Designing a minibinder against a DUF4936 family protein

The target was a DUF4936 family protein from Undibacterium, or possibly one domain of it.

Target sequence: MDCYVYFKTPQAQAAQVLQEQALWQQAIAAQLGCQGKLQRRPEIRDGLQTWMEVYRDVPPDFPARLSALLASQSLPLLNSVPRHQELFVDC

Starting binder sequence: SSSILLKALKELQEELIWYMADIGPAYNASDFQRFFQYIAEQKDFDLDNPKDVEKLKRFFIEELGMDEEVFYDVFERLKAKVERLQ

Here is the predicted structure of the unmutated complex.
């Protein structure tokens, strides 16, 4: 299974997103043993940037573990924005 | 389904993650995976056969309540990928 998490932030917050994401990915690697990838659309829509966290080959409970881990972290921006988690199985 | 159609469905799956981000939270991965599974399970599904297309439309628009604009966006993306792979 692959897990995708997308969220949107104002353009002015891009530096804080990158700072918090660096810490976030370190926590995920340390506690869940997963290496994530962060991507962003190049364009801005309605003043918002769209970010995507990508996690390959994760177990079915990964979204629940990811949410629980984030809630325990001092990452105020990432904990304040709506996050949309999607799981995909292989076809 | 044909090997070209199955390959097109796999390529479309990754594209639709960004599409879901664009259209908002009304749809999730399972909505589009159900669309792909329906097509992939058909032995001889043909995108150019009006009867096959009508069955797909009836199932997703009328029975499952998929928005007609979203259905056509996904369907046209699938057609374009099949045409490119031929």
């Amino acid at each position: 299974m692959d897990c995708y998490v997308y969220f949107k932030t104002p353009q002015a917050q891009a530096a804080q997103v990158l700072q918090e994401q660096a810490l976030w990915q370190q926590a995920i690697a340390a506690q869940l043993g997963c290496q994530g990838k962060l991507q962003r659309r190049p364009e801005i829509r309605d003043g918002l940037q769209t970010w995507m966290e990508v996690y390959r080959d994760v177990p079915p409970d990964f979204p629940a573990r990811l949410s629980a881990l984030l809630a325990s972290q001092s990452l105020p921006l990432l904990n304040s924005v709506p996050r949309h988690q999607e799981l995909f199985v292989d076809c | 389904s044909s090997s070209i159609l199955l390959k097109a469905l796999k390529e479309l799956q990754e594209e639709l993650i960004w599409y879901m981000a664009d259209i908002g939270p009304a749809y999730n991965a399972s909505d589009f995976q159900r669309f792909f599974q329906y097509i992939a399970e058909q032995k001889d599904f043909d995108l150019d056969n009006p009867k096959d297309v009508e069955k797909l439309k009836r199932f997703f628009i009328e029975e499952l309540g998929m928005d007609e604009e979203v259905f056509y966006d996904v369907f046209e993306r699938l057609k374009a990928k099949v045409e490119r792979l031929q």

All structures and all changes in affinity described here were computed, not measured.

The first trial, Trp18→Arg in the binder's first helix, decreased predicted affinity. The tryptophan had rested against the target's Gln39, Arg40, Arg41 and Met52, whereas the variant could not be placed reliably. Arginine probably suited this patch poorly, trading a broad ring for a positive charge beside target arginines.

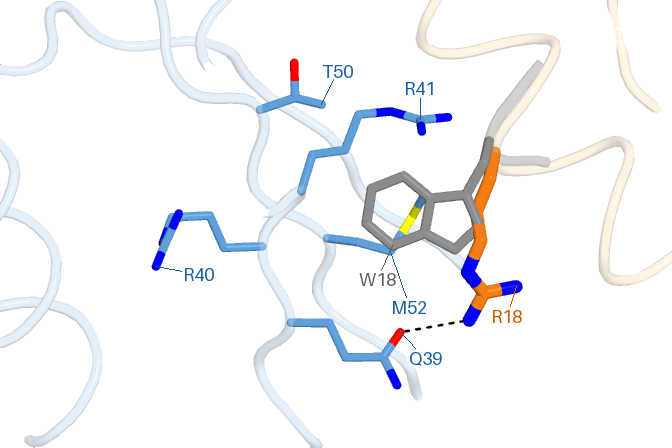
Trp18→Arg, with the old side chain gray, the new one orange, and target residues including Gln39, Arg41 and Met52 blue. These views use one predicted model apiece and draw its polar contacts as dashes; the text follows the consensus of the predictions, so the two can differ.

In the second trial, Asp22→Tyr made the starting design a poorer predicted binder. Asp22, also in the first helix, had formed salt bridges with the target's Arg41 and Arg45. The new contacts were uncertain, but a neutral tyrosine could not have supplied the same charge pairing.

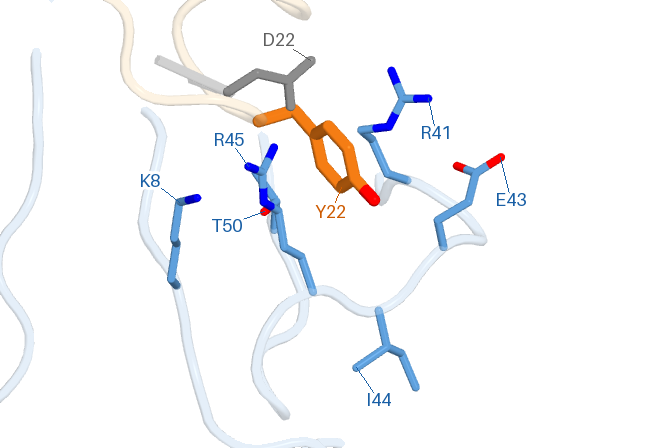
Asp22→Tyr beside the target's Lys8, Arg41 and Arg45.

Predicted affinity also decreased with Asp22→Asn in the third trial, which yielded no dependable binding geometry. Asparagine is close to aspartate in size and can form hydrogen bonds, so the result suggested that the target's arginines favored the negative charge itself.

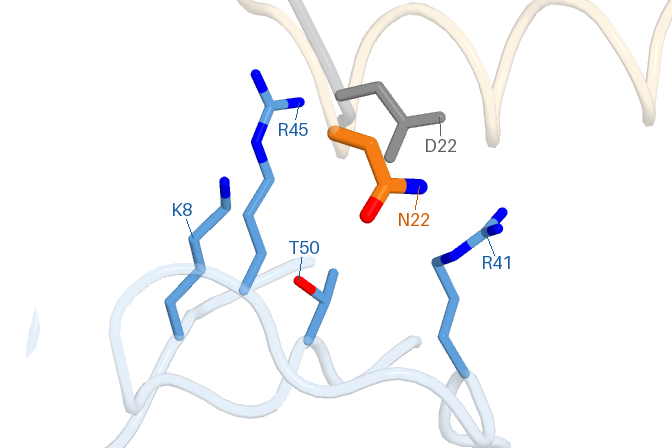
Asp22→Asn with the target's Lys8, Arg41, Arg45 and Thr50.

The fourth trial, Met20→Ala + Ala29→Ser, gave a poorer predicted binder. Met20 in the first helix and Ala29 in the second had both lain against the target's Glu86 and Phe88, and the Ala29 backbone had hydrogen-bonded to Glu86. The variant's placement was unclear, and the effects of the two replacements could not be separated.

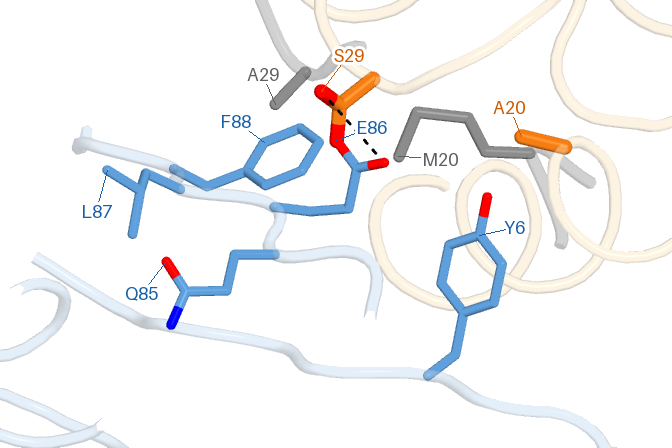
Met20→Ala + Ala29→Ser near the target's Glu86, Leu87 and Phe88.

Glu14→Leu + Asp22→Val, the fifth trial, decreased predicted affinity. Glu14 in the first helix had only grazed the target's Arg56, while Asp22 had supplied salt bridges. No trustworthy complex emerged. Losing those bridges was a plausible cause, although the leucine may have contributed.

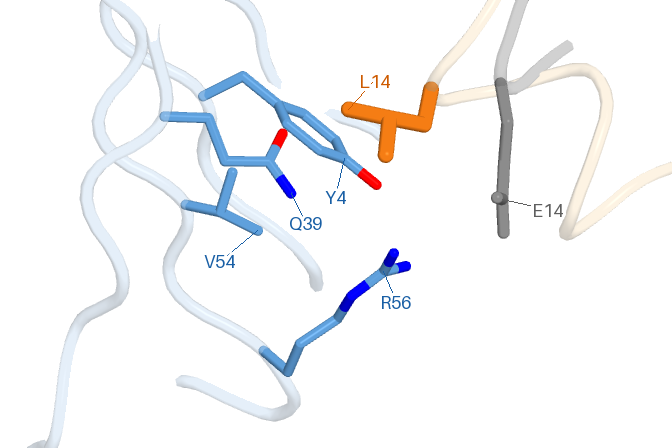
Glu14→Leu with the target's Tyr4, Gln39, Val54 and Arg56.

The sixth trial introduced Asp22→Trp, and predicted affinity decreased. The indole's position could not be established. Like every other replacement at this site, tryptophan lacked a negative charge, and its extra surface apparently did not compensate.

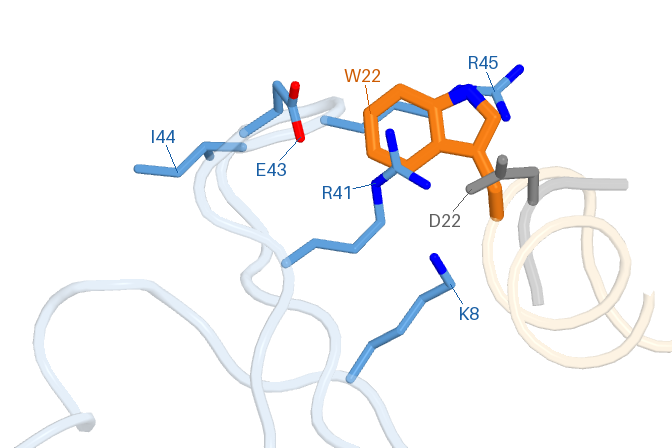
Asp22→Trp near the target's Arg41, Glu43, Ile44 and Arg45.

Trp18→Thr produced a poorer predicted binder in the seventh trial. Its contacts were unresolved, but threonine was probably too small to span the target surface from Gln39 to Met52. Together with the arginine result, this pointed to a preference for a broad aromatic side chain.

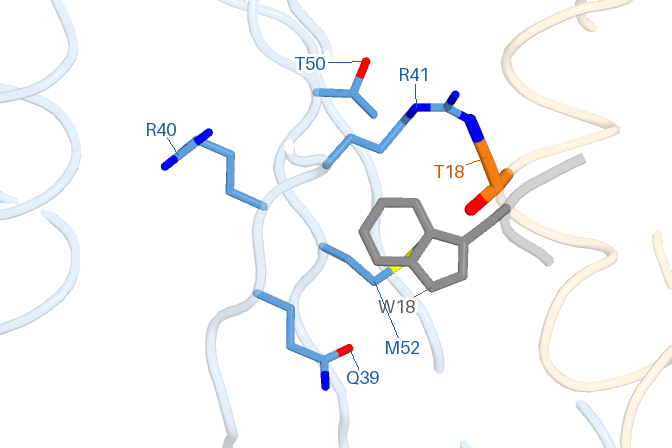
Trp18→Thr with the target's Gln39, Arg40, Arg41 and Met52.

In the eighth trial, Ile17→Ala greatly increased predicted affinity. This first-helix isoleucine had touched the target's Tyr4, Met52 and Phe88, and alanine kept only Tyr4 and Met52. Elsewhere, binder Lys10 gained a salt bridge with target Asp2, and binder Glu14 met target Tyr4. The smaller side chain may have let the helix settle more comfortably on the target's strands, benefiting its neighbors. This became the best design so far, and Ala17 was carried forward.

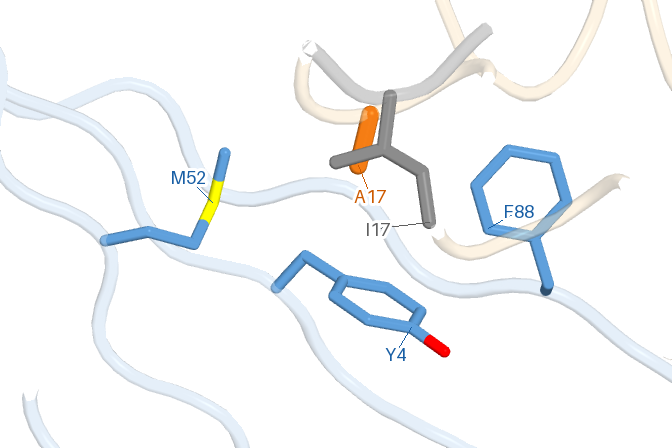
Ile17→Ala among the target's Tyr4, Met52 and Phe88.

The ninth trial added Met20→Ala alone and gave a much poorer predicted binder, with no reliable placement. A methyl group presumably could not reach across the target's Glu86 and Phe88 as the long, flexible methionine had. Trimming a side chain thus had opposite effects at sites one helical turn apart.

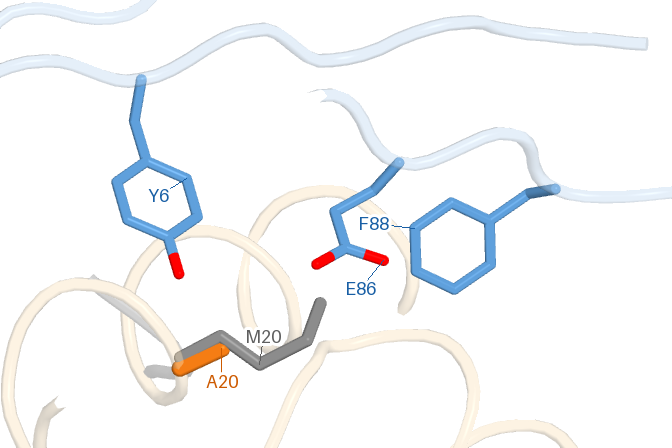
Met20→Ala beside the target's Tyr6, Glu86 and Phe88.

Predicted affinity decreased sharply in the tenth trial, Met20→Arg + Ala29→Ser. Both original residues had contacted the target's Glu86 and Phe88. Arginine might in principle have paired with that glutamate, but no credible arrangement emerged, and neither replacement could be blamed individually.

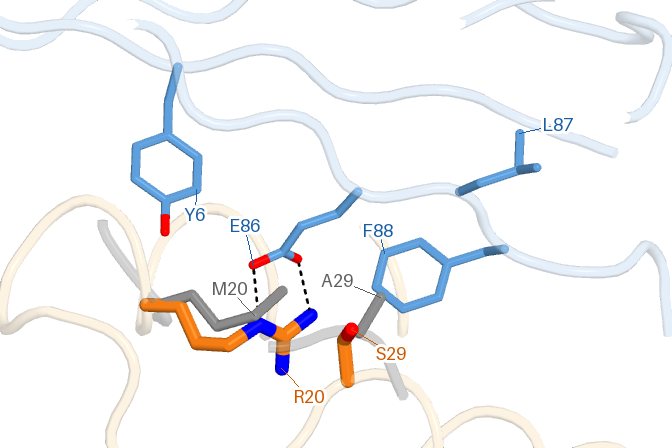
Met20→Arg + Ala29→Ser with the target's Tyr6, Glu86, Leu87 and Phe88.

Pro25→Val, in a binder loop, made a far poorer predicted binder in the eleventh trial. Proline had leaned on the target's His84, whereas valine only brushed its Tyr6. Binder Leu16 and Ala17 gained contact with target Phe88, but binder Lys10, Gln13 and Glu14 lost their respective interactions with target Asp2, Phe88 and Tyr4. Proline's rigid ring may therefore have helped to position the first helix.

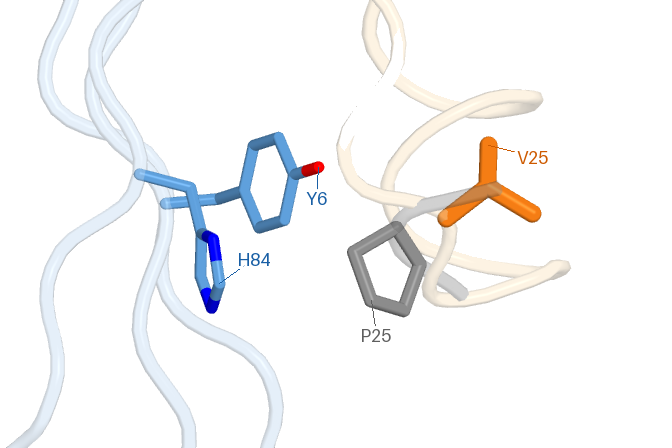
Pro25→Val near the target's Tyr6 and His84.

The twelfth trial, Ala29→Glu, caused a large decrease in predicted affinity. Alanine had sat against the target's Glu86 and Phe88. Although the variant's geometry was uncertain, a longer, negatively charged side chain could have crowded this site and repelled Glu86.

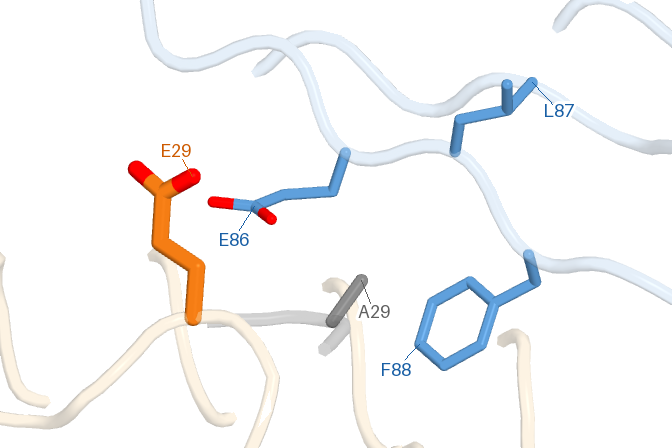
Ala29→Glu, with the variant laid onto the earlier design's pose, beside the target's Glu86, Leu87 and Phe88.

With Met20→Lys in the thirteenth trial, the design became a much poorer predicted binder and could not be positioned with confidence. Lysine offered length comparable to methionine but ended in a charge. Nonpolar contact with the target's Phe88 seemed to matter more than a possible salt bridge with its Glu86.

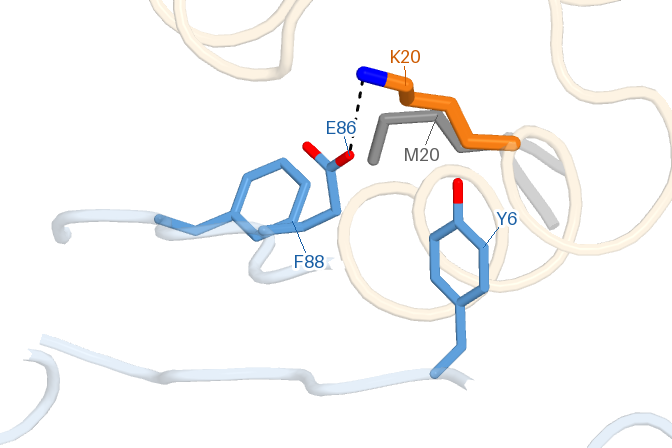
Met20→Lys with the target's Tyr6, Glu86 and Phe88.

The fourteenth trial combined Pro25→Glu + Phe36→Tyr, and predicted affinity decreased greatly. Contact between the binder loop and target His84 gave way to a hydrogen bond from the Glu25 backbone to target Tyr6. In the second helix, Tyr36 kept phenylalanine's contact with target Phe88 and also reached Val89 and Cys91. Binder Gln13 and Phe32 gained contacts with target Asp2 and Glu86, respectively. However, binder Met20 left Phe88 and binder Ala29 left Glu86, losses that may have outweighed the gains.

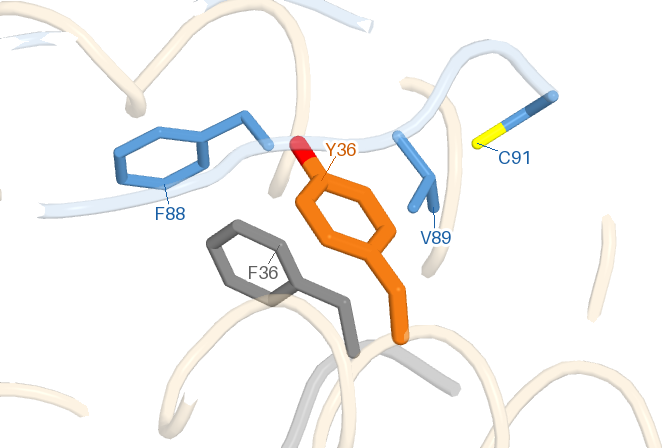
Phe36→Tyr, with the old binder laid onto the new pose, near the target's Phe88, Val89 and Cys91.

Ala21→Leu gave a far poorer predicted binder in the fifteenth trial. This first-helix alanine had nestled against the target's Tyr6, with its backbone hydrogen-bonded to target Lys8. The new contacts could not be assigned, but leucine was probably too bulky for so close an approach.

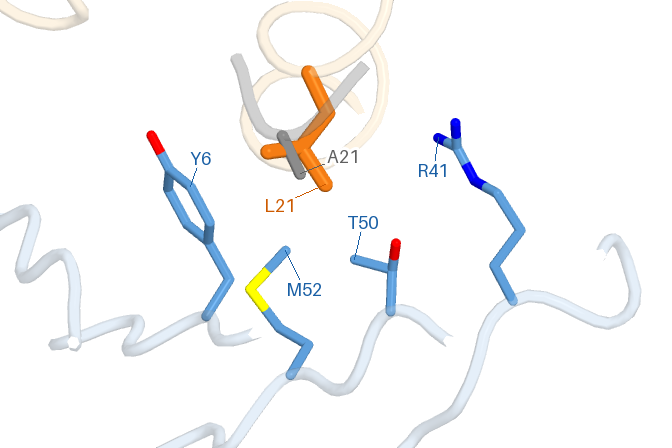
Ala21→Leu among the target's Tyr6, Arg41, Thr50 and Met52.

The sixteenth trial tested Phe36→Tyr alone, which decreased predicted affinity. Tyrosine retained contact with the target's Phe88 and added Cys91, so the contacts did not explain the result. The decrease was smaller than in the fourteenth trial, suggesting that replacing Pro25 had added to the loss there.

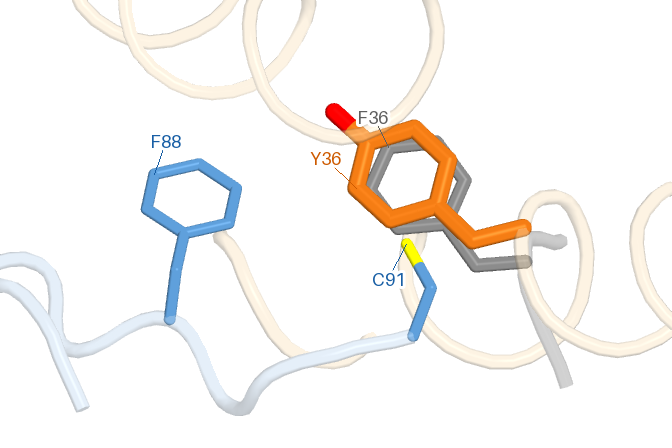
Phe36→Tyr beside the target's Phe88 and Cys91.

In the seventeenth trial, Gln13→Arg + Ala29→Ser made a much better predicted binder than the best design so far. In the first helix, Arg13 preserved glutamine's contact with target Phe88 and its hydrogen bond to the target's Val89 backbone. It also lay against target Asp2 and Tyr4 and formed salt bridges with Asp2 and Asp90, an acidic pair suited to a long, positive side chain. Ser29 kept alanine's interactions, touched target Leu87, and added hydrogen bonds to target Glu86 and the Leu87 backbone.

Elsewhere, binder Trp18 gained a hydrogen bond to target Gln39, the binder's Asp22 backbone gained one to target Arg45, and binder Ala40 met target Cys91. Binder Lys10 lost its bridge to Asp2. Both replacements were kept, but neither had been tried alone, so the credit could not be divided.

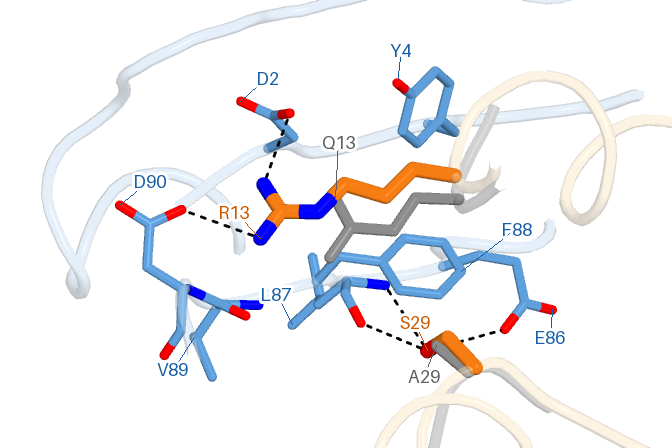
Gln13→Arg + Ala29→Ser with the target's Asp2, Tyr4, Glu86, Leu87, Phe88 and Asp90.

The best design overall carried Gln13→Arg + Ile17→Ala + Ala29→Ser. It was a far better predicted binder than the starting design, and its interface was modelled with confidence.

Final binder sequence: SSSILLKALKELREELAWYMADIGPAYNSSDFQRFFQYIAEQKDFDLDNPKDVEKLKRFFIEELGMDEEVFYDVFERLKAKVERLQ

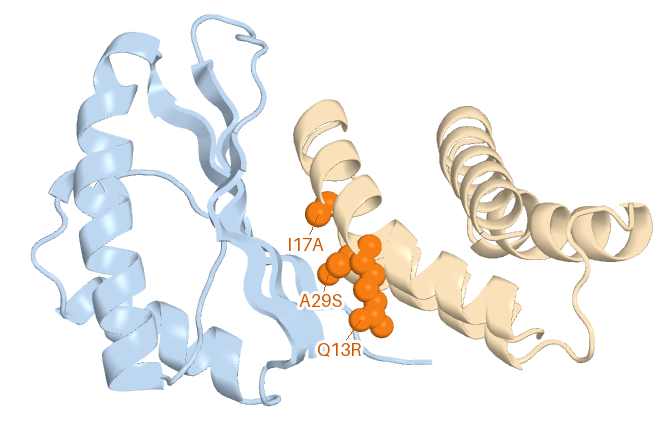
The whole final complex, with the target pale blue, the binder pale orange, and the side chains that differ from the start as orange spheres.

Against this target, the predictions favored charges matched to either end of the site: binder Asp22 facing target Arg41 and Arg45, and binder Arg13 facing target Asp2 and Asp90. Between them, they favored a broad aromatic ring at binder position 18, a long nonpolar side chain at 20, and small alanines at 17 and 21. Beyond the first helix, they preferred proline at 25, phenylalanine at 36 and a small residue at 29, where serine was favored in combination with Arg13. The changes they advised against were removing the charge at 22, shortening or adding positive charge at 18 or 20, placing bulk at 17 or 21, replacing the loop proline, and putting an acid at 29 beside the target's Glu86.